The target is ecotin, from Pseudomonadota.

Target sequence: MPQRPLPLIALACSLPLAACAATPEALKPFPAAAEGYQRHVIDLPAQSNEADYKVELIAGKTMEVDCNSRRLGGQWQEKTVQGWGYGYYELGQVGPAVSTLMACPENSRTQAFVPVGGEPMLVRYNSRLPLVIYAPADLEVRYRIWSAGKDSSPAPQR

Starting minibinder sequence: GEEMSESTALTMAYSMYKAVNAARKSGKPLTKEDKEDERQYATLLKNAERRGFTKAFEEYKRKRQ

Predicted starting complex, target first:
Amino acid sequence: MPQRPLPLIALACSLPLAACAATPEALKPFPAAAEGYQRHVIDLPAQSNEADYKVELIAGKTMEVDCNSRRLGGQWQEKTVQGWGYGYYELGQVGPAVSTLMACPENSRTQAFVPVGGEPMLVRYNSRLPLVIYAPADLEVRYRIWSAGKDSSPAPQR
Amino acid sequence: GEEMSESTALTMAYSMYKAVNAARKSGKPLTKEDKEDERQYATLLKNAERRGFTKAFEEYKRKRQ
């Protein structure tokens, strides 16, 4: 008995569960990037119970490093589009890389992604709106999804 | 920034309307995220009123209920 494959339309990007890029119209209220900055847009796929997720924003650049720890300075700011109430994020105060000062083995240099340091920047997972980020043009912006476990545990009184 | 088309504005407002309604119907206290959604929806309605789209939005909602 031949098994019918799924209809072609069931696998199309038009399915409501598939992430689609925000339309250019949805981005019109957001400001143009300032000189030396670029705008990044993340379109999050819809999830059941989005409150169980957060999005970590990561910015940095790949450079030659030795065995010392390195990070960039910088501070994330949450801003609001005037007149629309949509939030967006801007990375400001990016400084030169700072590092520890350990002696390193000869010929130990490699290429590594050097991120902006500090606490992880966790933002709301909200698939209804584009996640809009402005950062200096020489930085790469990445993200990853944090998720809560399914269960909670009691905290014993002591 | 620039103005969105009427079609896009109505679609976004309706998406937010559904989220706000679901939160209000839950019977639970509104979360911080729910209150953010309420503020964003109120702003979208103000923009729709400013642009003369209020009747179109009411019709948009009515057709999808």

All structures and binding effects here are computed predictions, not measurements.

What happens when the starting binder takes the change E2P?

Result: The calculation disfavors it. The binder's Glu2, in the N-terminal loop, rests against target Lys28, and their backbones share a hydrogen bond. Proline, which has no backbone NH, keeps the contact but loses the bond, and another between binder Gly1 and target Pro29 also disappears. Those losses probably explain why the starting design remains the running best.

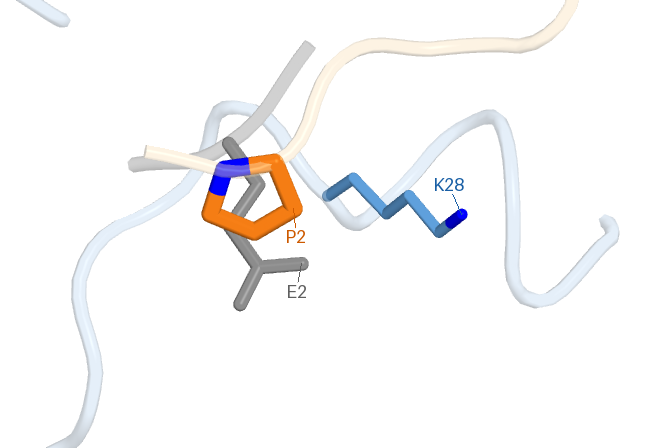
E2P beside target Lys28, with the old side chain gray, the new one orange and target residues blue. Throughout, dashed lines are the polar contacts of just the one model drawn; some don't hold up in repeat predictions, and the text doesn't count them.

How does D37E, in the binder's second helix, fare?

Result: This candidate is strongly disfavored. Binder Asp37 forms salt bridges with target Arg124 and Arg128, whereas with glutamate the binder cannot be placed reliably on the target. The charge is the same, so side-chain length seems to matter here.

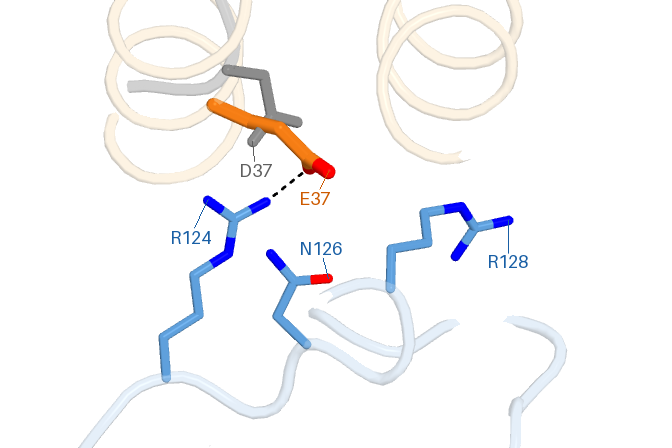
D37E with target Arg124, Asn126 and Arg128.

What does S15Y do in the binder's first helix?

Result: It is disfavored and set aside. Tyrosine, like the serine before it, only grazes target Arg128, so the ring adds bulk without a firm contact. Elsewhere, binder Met4 trades target Glu25 for Tyr86. These contacts give no clear reason for the decline.

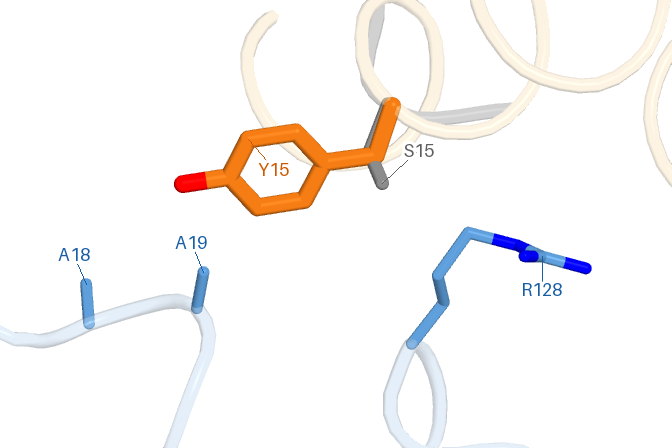
S15Y near target Arg128.

How does a candidate with Q40L compare?

Result: The calculation favors it, and it becomes the running best. Gln40, in the binder's second helix, only skims target Gly85, Tyr86, Gly87 and Leu129, while leucine settles against Tyr86 and Leu129. A nonpolar side chain probably suits this greasy patch better. The gain comes despite losing the hydrogen bond from binder Gly1 to target Pro29, and the contacts of binder Met16 and Leu44 with target Leu129 and Tyr86, respectively.

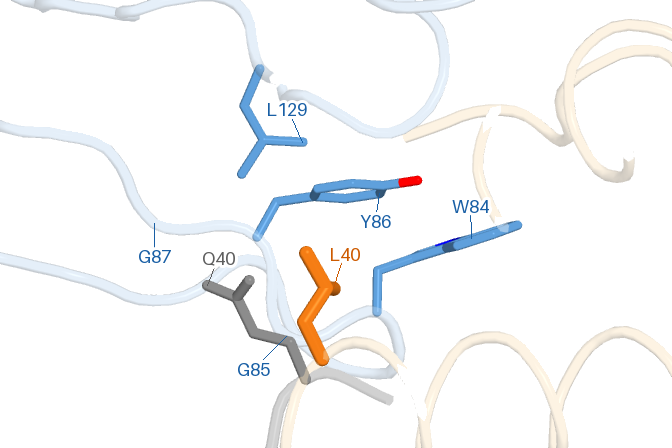
Q40L among target Gly85, Tyr86, Gly87 and Leu129.

What comes of making two changes together, M16I/E33D?

Result: The pair is favored, and both join Q40L in the running best. In the binder's first helix, Ile16 lies against target Arg128, which methionine hardly reached. In the second, Asp33 stays against target Arg124 and forms a salt bridge with it, replacing the one glutamate made with target Lys54. Either change could be responsible, since neither is tested alone.

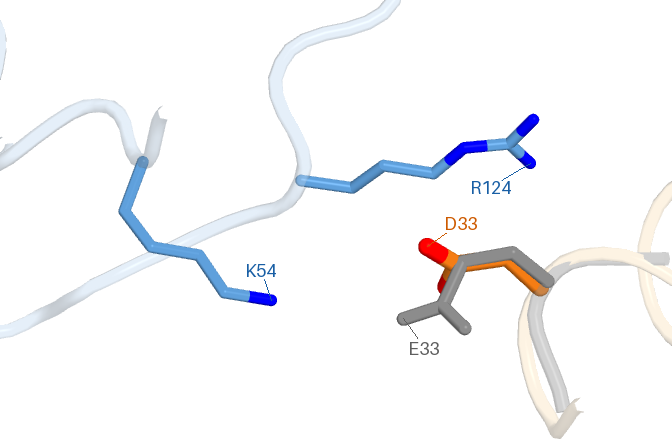
E33D with target Lys54 and Arg124.

What if the binder then takes D33L?

Result: The calculation strongly disfavors this, and Asp33 stays. Leucine is close to aspartate in size but cannot form the salt bridge with target Arg124, and no dependable bound arrangement emerges. Both acids tried here found a positive partner on the target, which suggests that the position needs a negative charge.

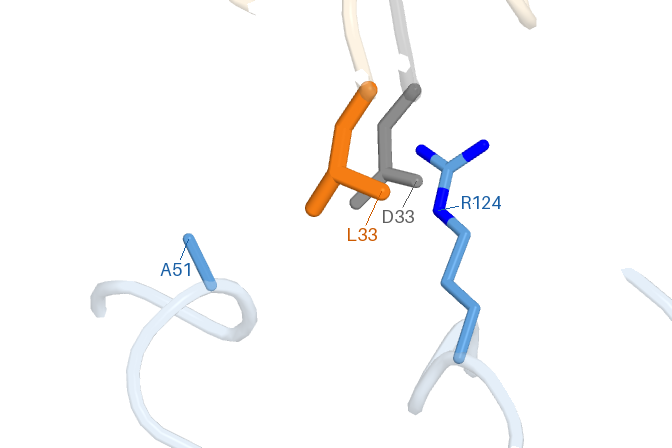
D33L beside target Arg124.

How does the calculation respond to A19K?

Result: It disfavors the change by a wide margin. Ala19, in the binder's first helix, sits against target Arg128. Lysine keeps that contact but brings a positive charge close to target Arg124, making repulsion a likely cause. Binder Ser15 gains a hydrogen bond to target Arg128, while binder Leu40 loses touch with target Gly85.

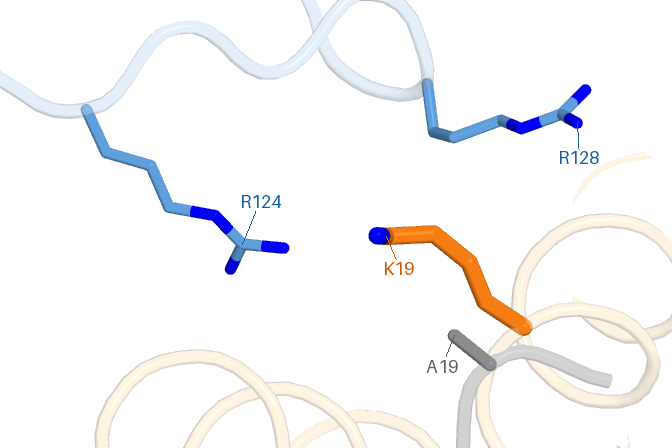
A19K with target Arg124 and Arg128.

What is the effect of L40R?

Result: It is heavily disfavored. Binder Leu40 covers target Gly85, Tyr86 and Leu129. Arginine instead makes a salt bridge with target Glu78 and a hydrogen bond to the Gly85 backbone. Binder Thr43 also meets target Gly85, and binder Ile16 leaves target Arg128. The new polar links apparently cannot make up for the lost nonpolar packing.

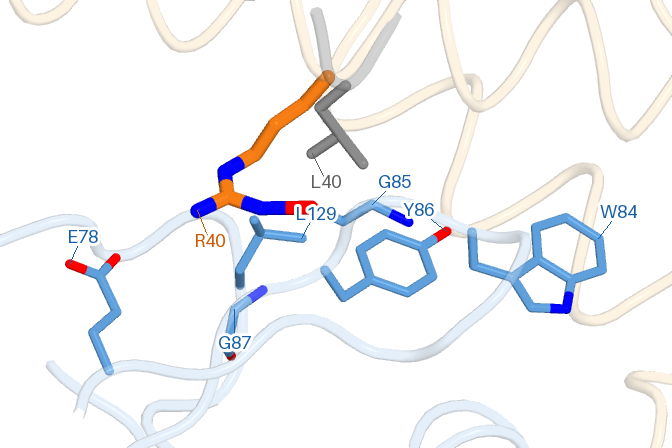
L40R with target Glu78, Gly85, Tyr86 and Leu129.

Farther along the binder's second helix, how does N47E fare?

Result: This candidate is favored and becomes the running best. Binder Asn47 touched target Trp84 and donated a hydrogen bond to the Gly83 backbone; glutamate gives up the bond and lies against both residues. Binder Ala9, Arg51 and Phe53 now also meet target Trp84, although binder Thr43 leaves it and binder Leu40 leaves target Leu129. Fuller enclosure of the tryptophan may explain the gain, as the new charge forms no salt bridge with the target.

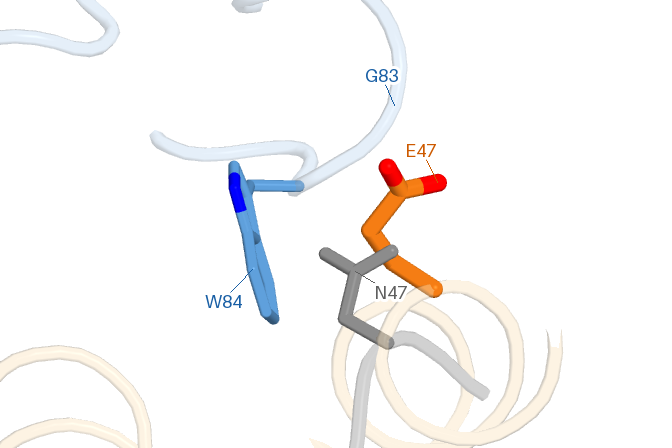
N47E beside target Gly83 and Trp84.

What does E36F do on the same helix?

Result: The calculation disfavors it. Binder Glu36 makes a salt bridge with target Arg124 while sitting near the like-charged target Glu78. Phenylalanine removes both the attraction and the repulsion, and only brushes that arginine. The bridge appears to be worth more than the repulsion costs.

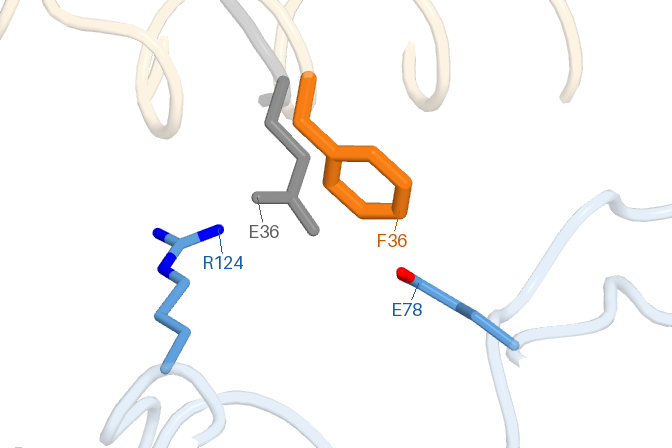
E36F with target Glu78 and Arg124.

How does L40F compare with the running best?

Result: It is disfavored, so leucine stays. Binder Leu40 now contacts target Gly85 and Tyr86, and phenylalanine keeps both while also reaching Leu129. The contacts alone do not explain the outcome, though the larger, rigid ring may fit less comfortably.

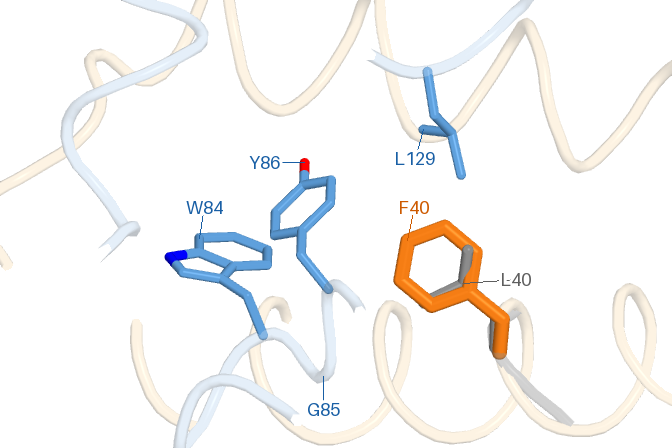
L40F among target Gly85, Tyr86 and Leu129.

What happens with G1P at the binder's N-terminus?

Result: The calculation is essentially indifferent, and the change is not kept. Binder Gly1 makes only glancing contact with the target from Lys28 to Pro31. Proline rests on target Pro29 and Pro31, but binder Thr8 loses its contact with target Ala26, so the effects may cancel.

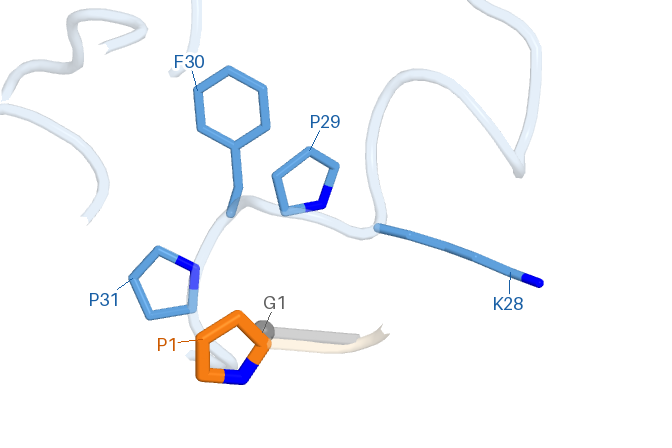
G1P along target Lys28, Pro29, Phe30 and Pro31.

How does a candidate carrying A19Y fare?

Result: It is disfavored. Tyrosine leans on target Arg128, as alanine did. That arginine gains a salt bridge with binder Asp37 but loses a backbone hydrogen bond with binder Ser15. Taken with the lysine outcome, this suggests that binder position 19 is better suited to a small side chain.

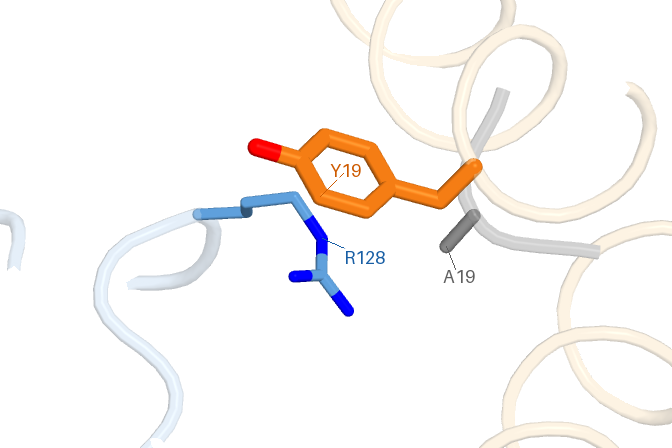
A19Y beside target Arg128.

What follows from the paired changes T8D/E36D?

Result: The calculation strongly disfavors them. Thr8, in the binder's first helix, touches target Glu25 and Ala26; aspartate keeps only the Glu25 contact and sets two negative charges side by side. At binder position 36, the shorter acid loses the salt bridge with target Arg124 and finds no lasting partner. Binder Ser5 also loses its backbone hydrogen bond with target Glu25, while binder Thr43 regains target Trp84. Both changes could plausibly hurt, and their shares cannot be separated.

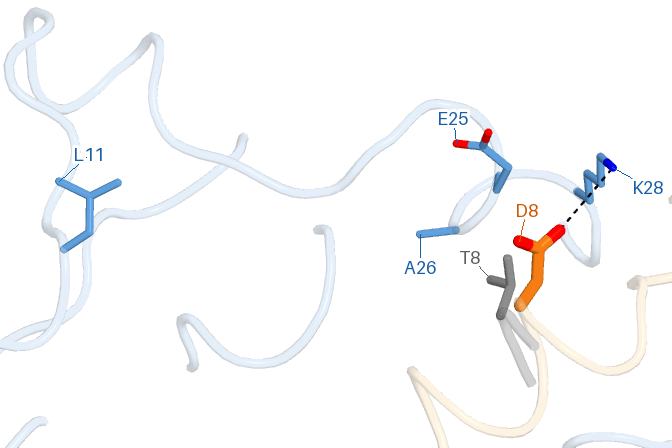
T8D with target Glu25, Ala26 and Lys28.

What does R51Q do in the binder's second helix?

Result: It is neither favored nor disfavored, and the running best keeps Arg51. Glutamine lies against target Trp84 just as arginine does, and binder Ala48 picks up a contact there too. The positive charge therefore seems unnecessary for this packing.

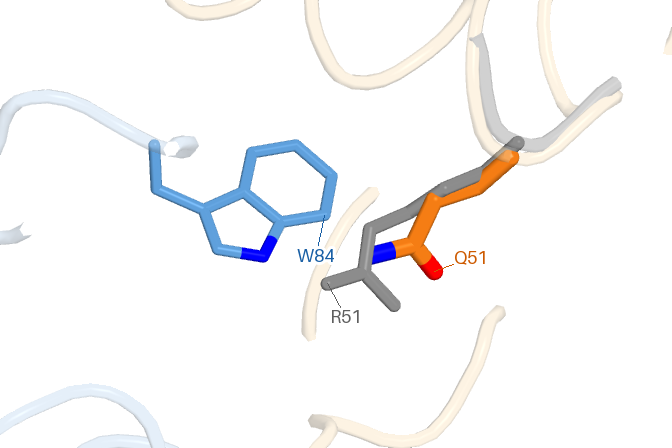
R51Q beside target Trp84.

How does the combination T8V/A19K turn out?

Result: It is strongly disfavored and discarded. Binder Val8 preserves threonine's contacts with target Glu25 and Ala26. Binder Lys19 still touches target Arg128, but puts its charge near both that residue and Arg124, and the backbone hydrogen bond between binder Ser15 and target Arg128 is lost. Lysine is the likelier cause, since A19K alone was strongly disfavored on an earlier running best; valine's own effect is unknown.

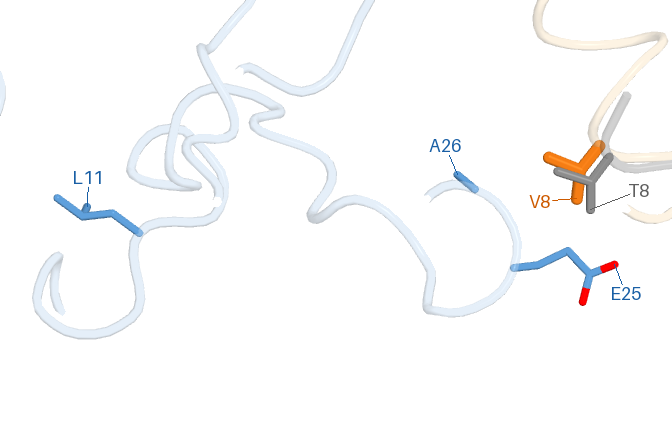
T8V with target Glu25 and Ala26.

The overall best design carries M16I/E33D/Q40L/N47E. The calculation strongly favors it over the start and models its interface with confidence.

Final sequence: GEEMSESTALTMAYSIYKAVNAARKSGKPLTKDDKEDERLYATLLKEAERRGFTKAFEEYKRKRQ

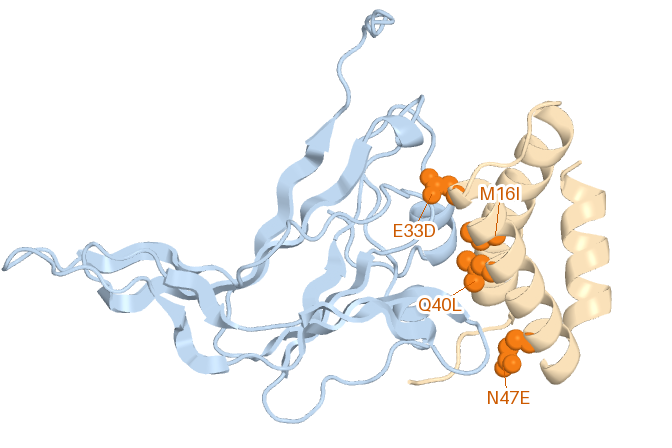
The final complex, with ecotin pale blue, the binder pale orange and the side chains that differ from the start as orange spheres.

Against ecotin, the predictions favor a binder that surrounds target Trp84 and Tyr86 with close packing. Binder Met4, Ala9, Met12, Leu40, Leu44, Glu47, Arg51 and Phe53 provide it. Leucine is preferred at position 40 over glutamine, arginine or phenylalanine, and glutamate at 47 over asparagine, while 51 accepts glutamine as well as arginine.

They also favor binder acids of particular lengths facing target Arg124, namely Asp33, Glu36 and Asp37. Target Arg128 is met by the binder's nonpolar Ile16, small Ala19 and hydrogen-bonding Ser15. Near the binder's N-terminus, Glu2 and Ser5 make backbone hydrogen bonds with target Lys28 and Glu25, and the binder's uncharged Thr8 rests on target Glu25 and Ala26.

In the binder, the predictions argue against proline at position 2, tyrosine at 15, bulk or positive charge at 19, nonpolar replacements at 33 or 36, and a longer acid at 37. An acid at 8 combined with a shorter one at 36 is also best avoided.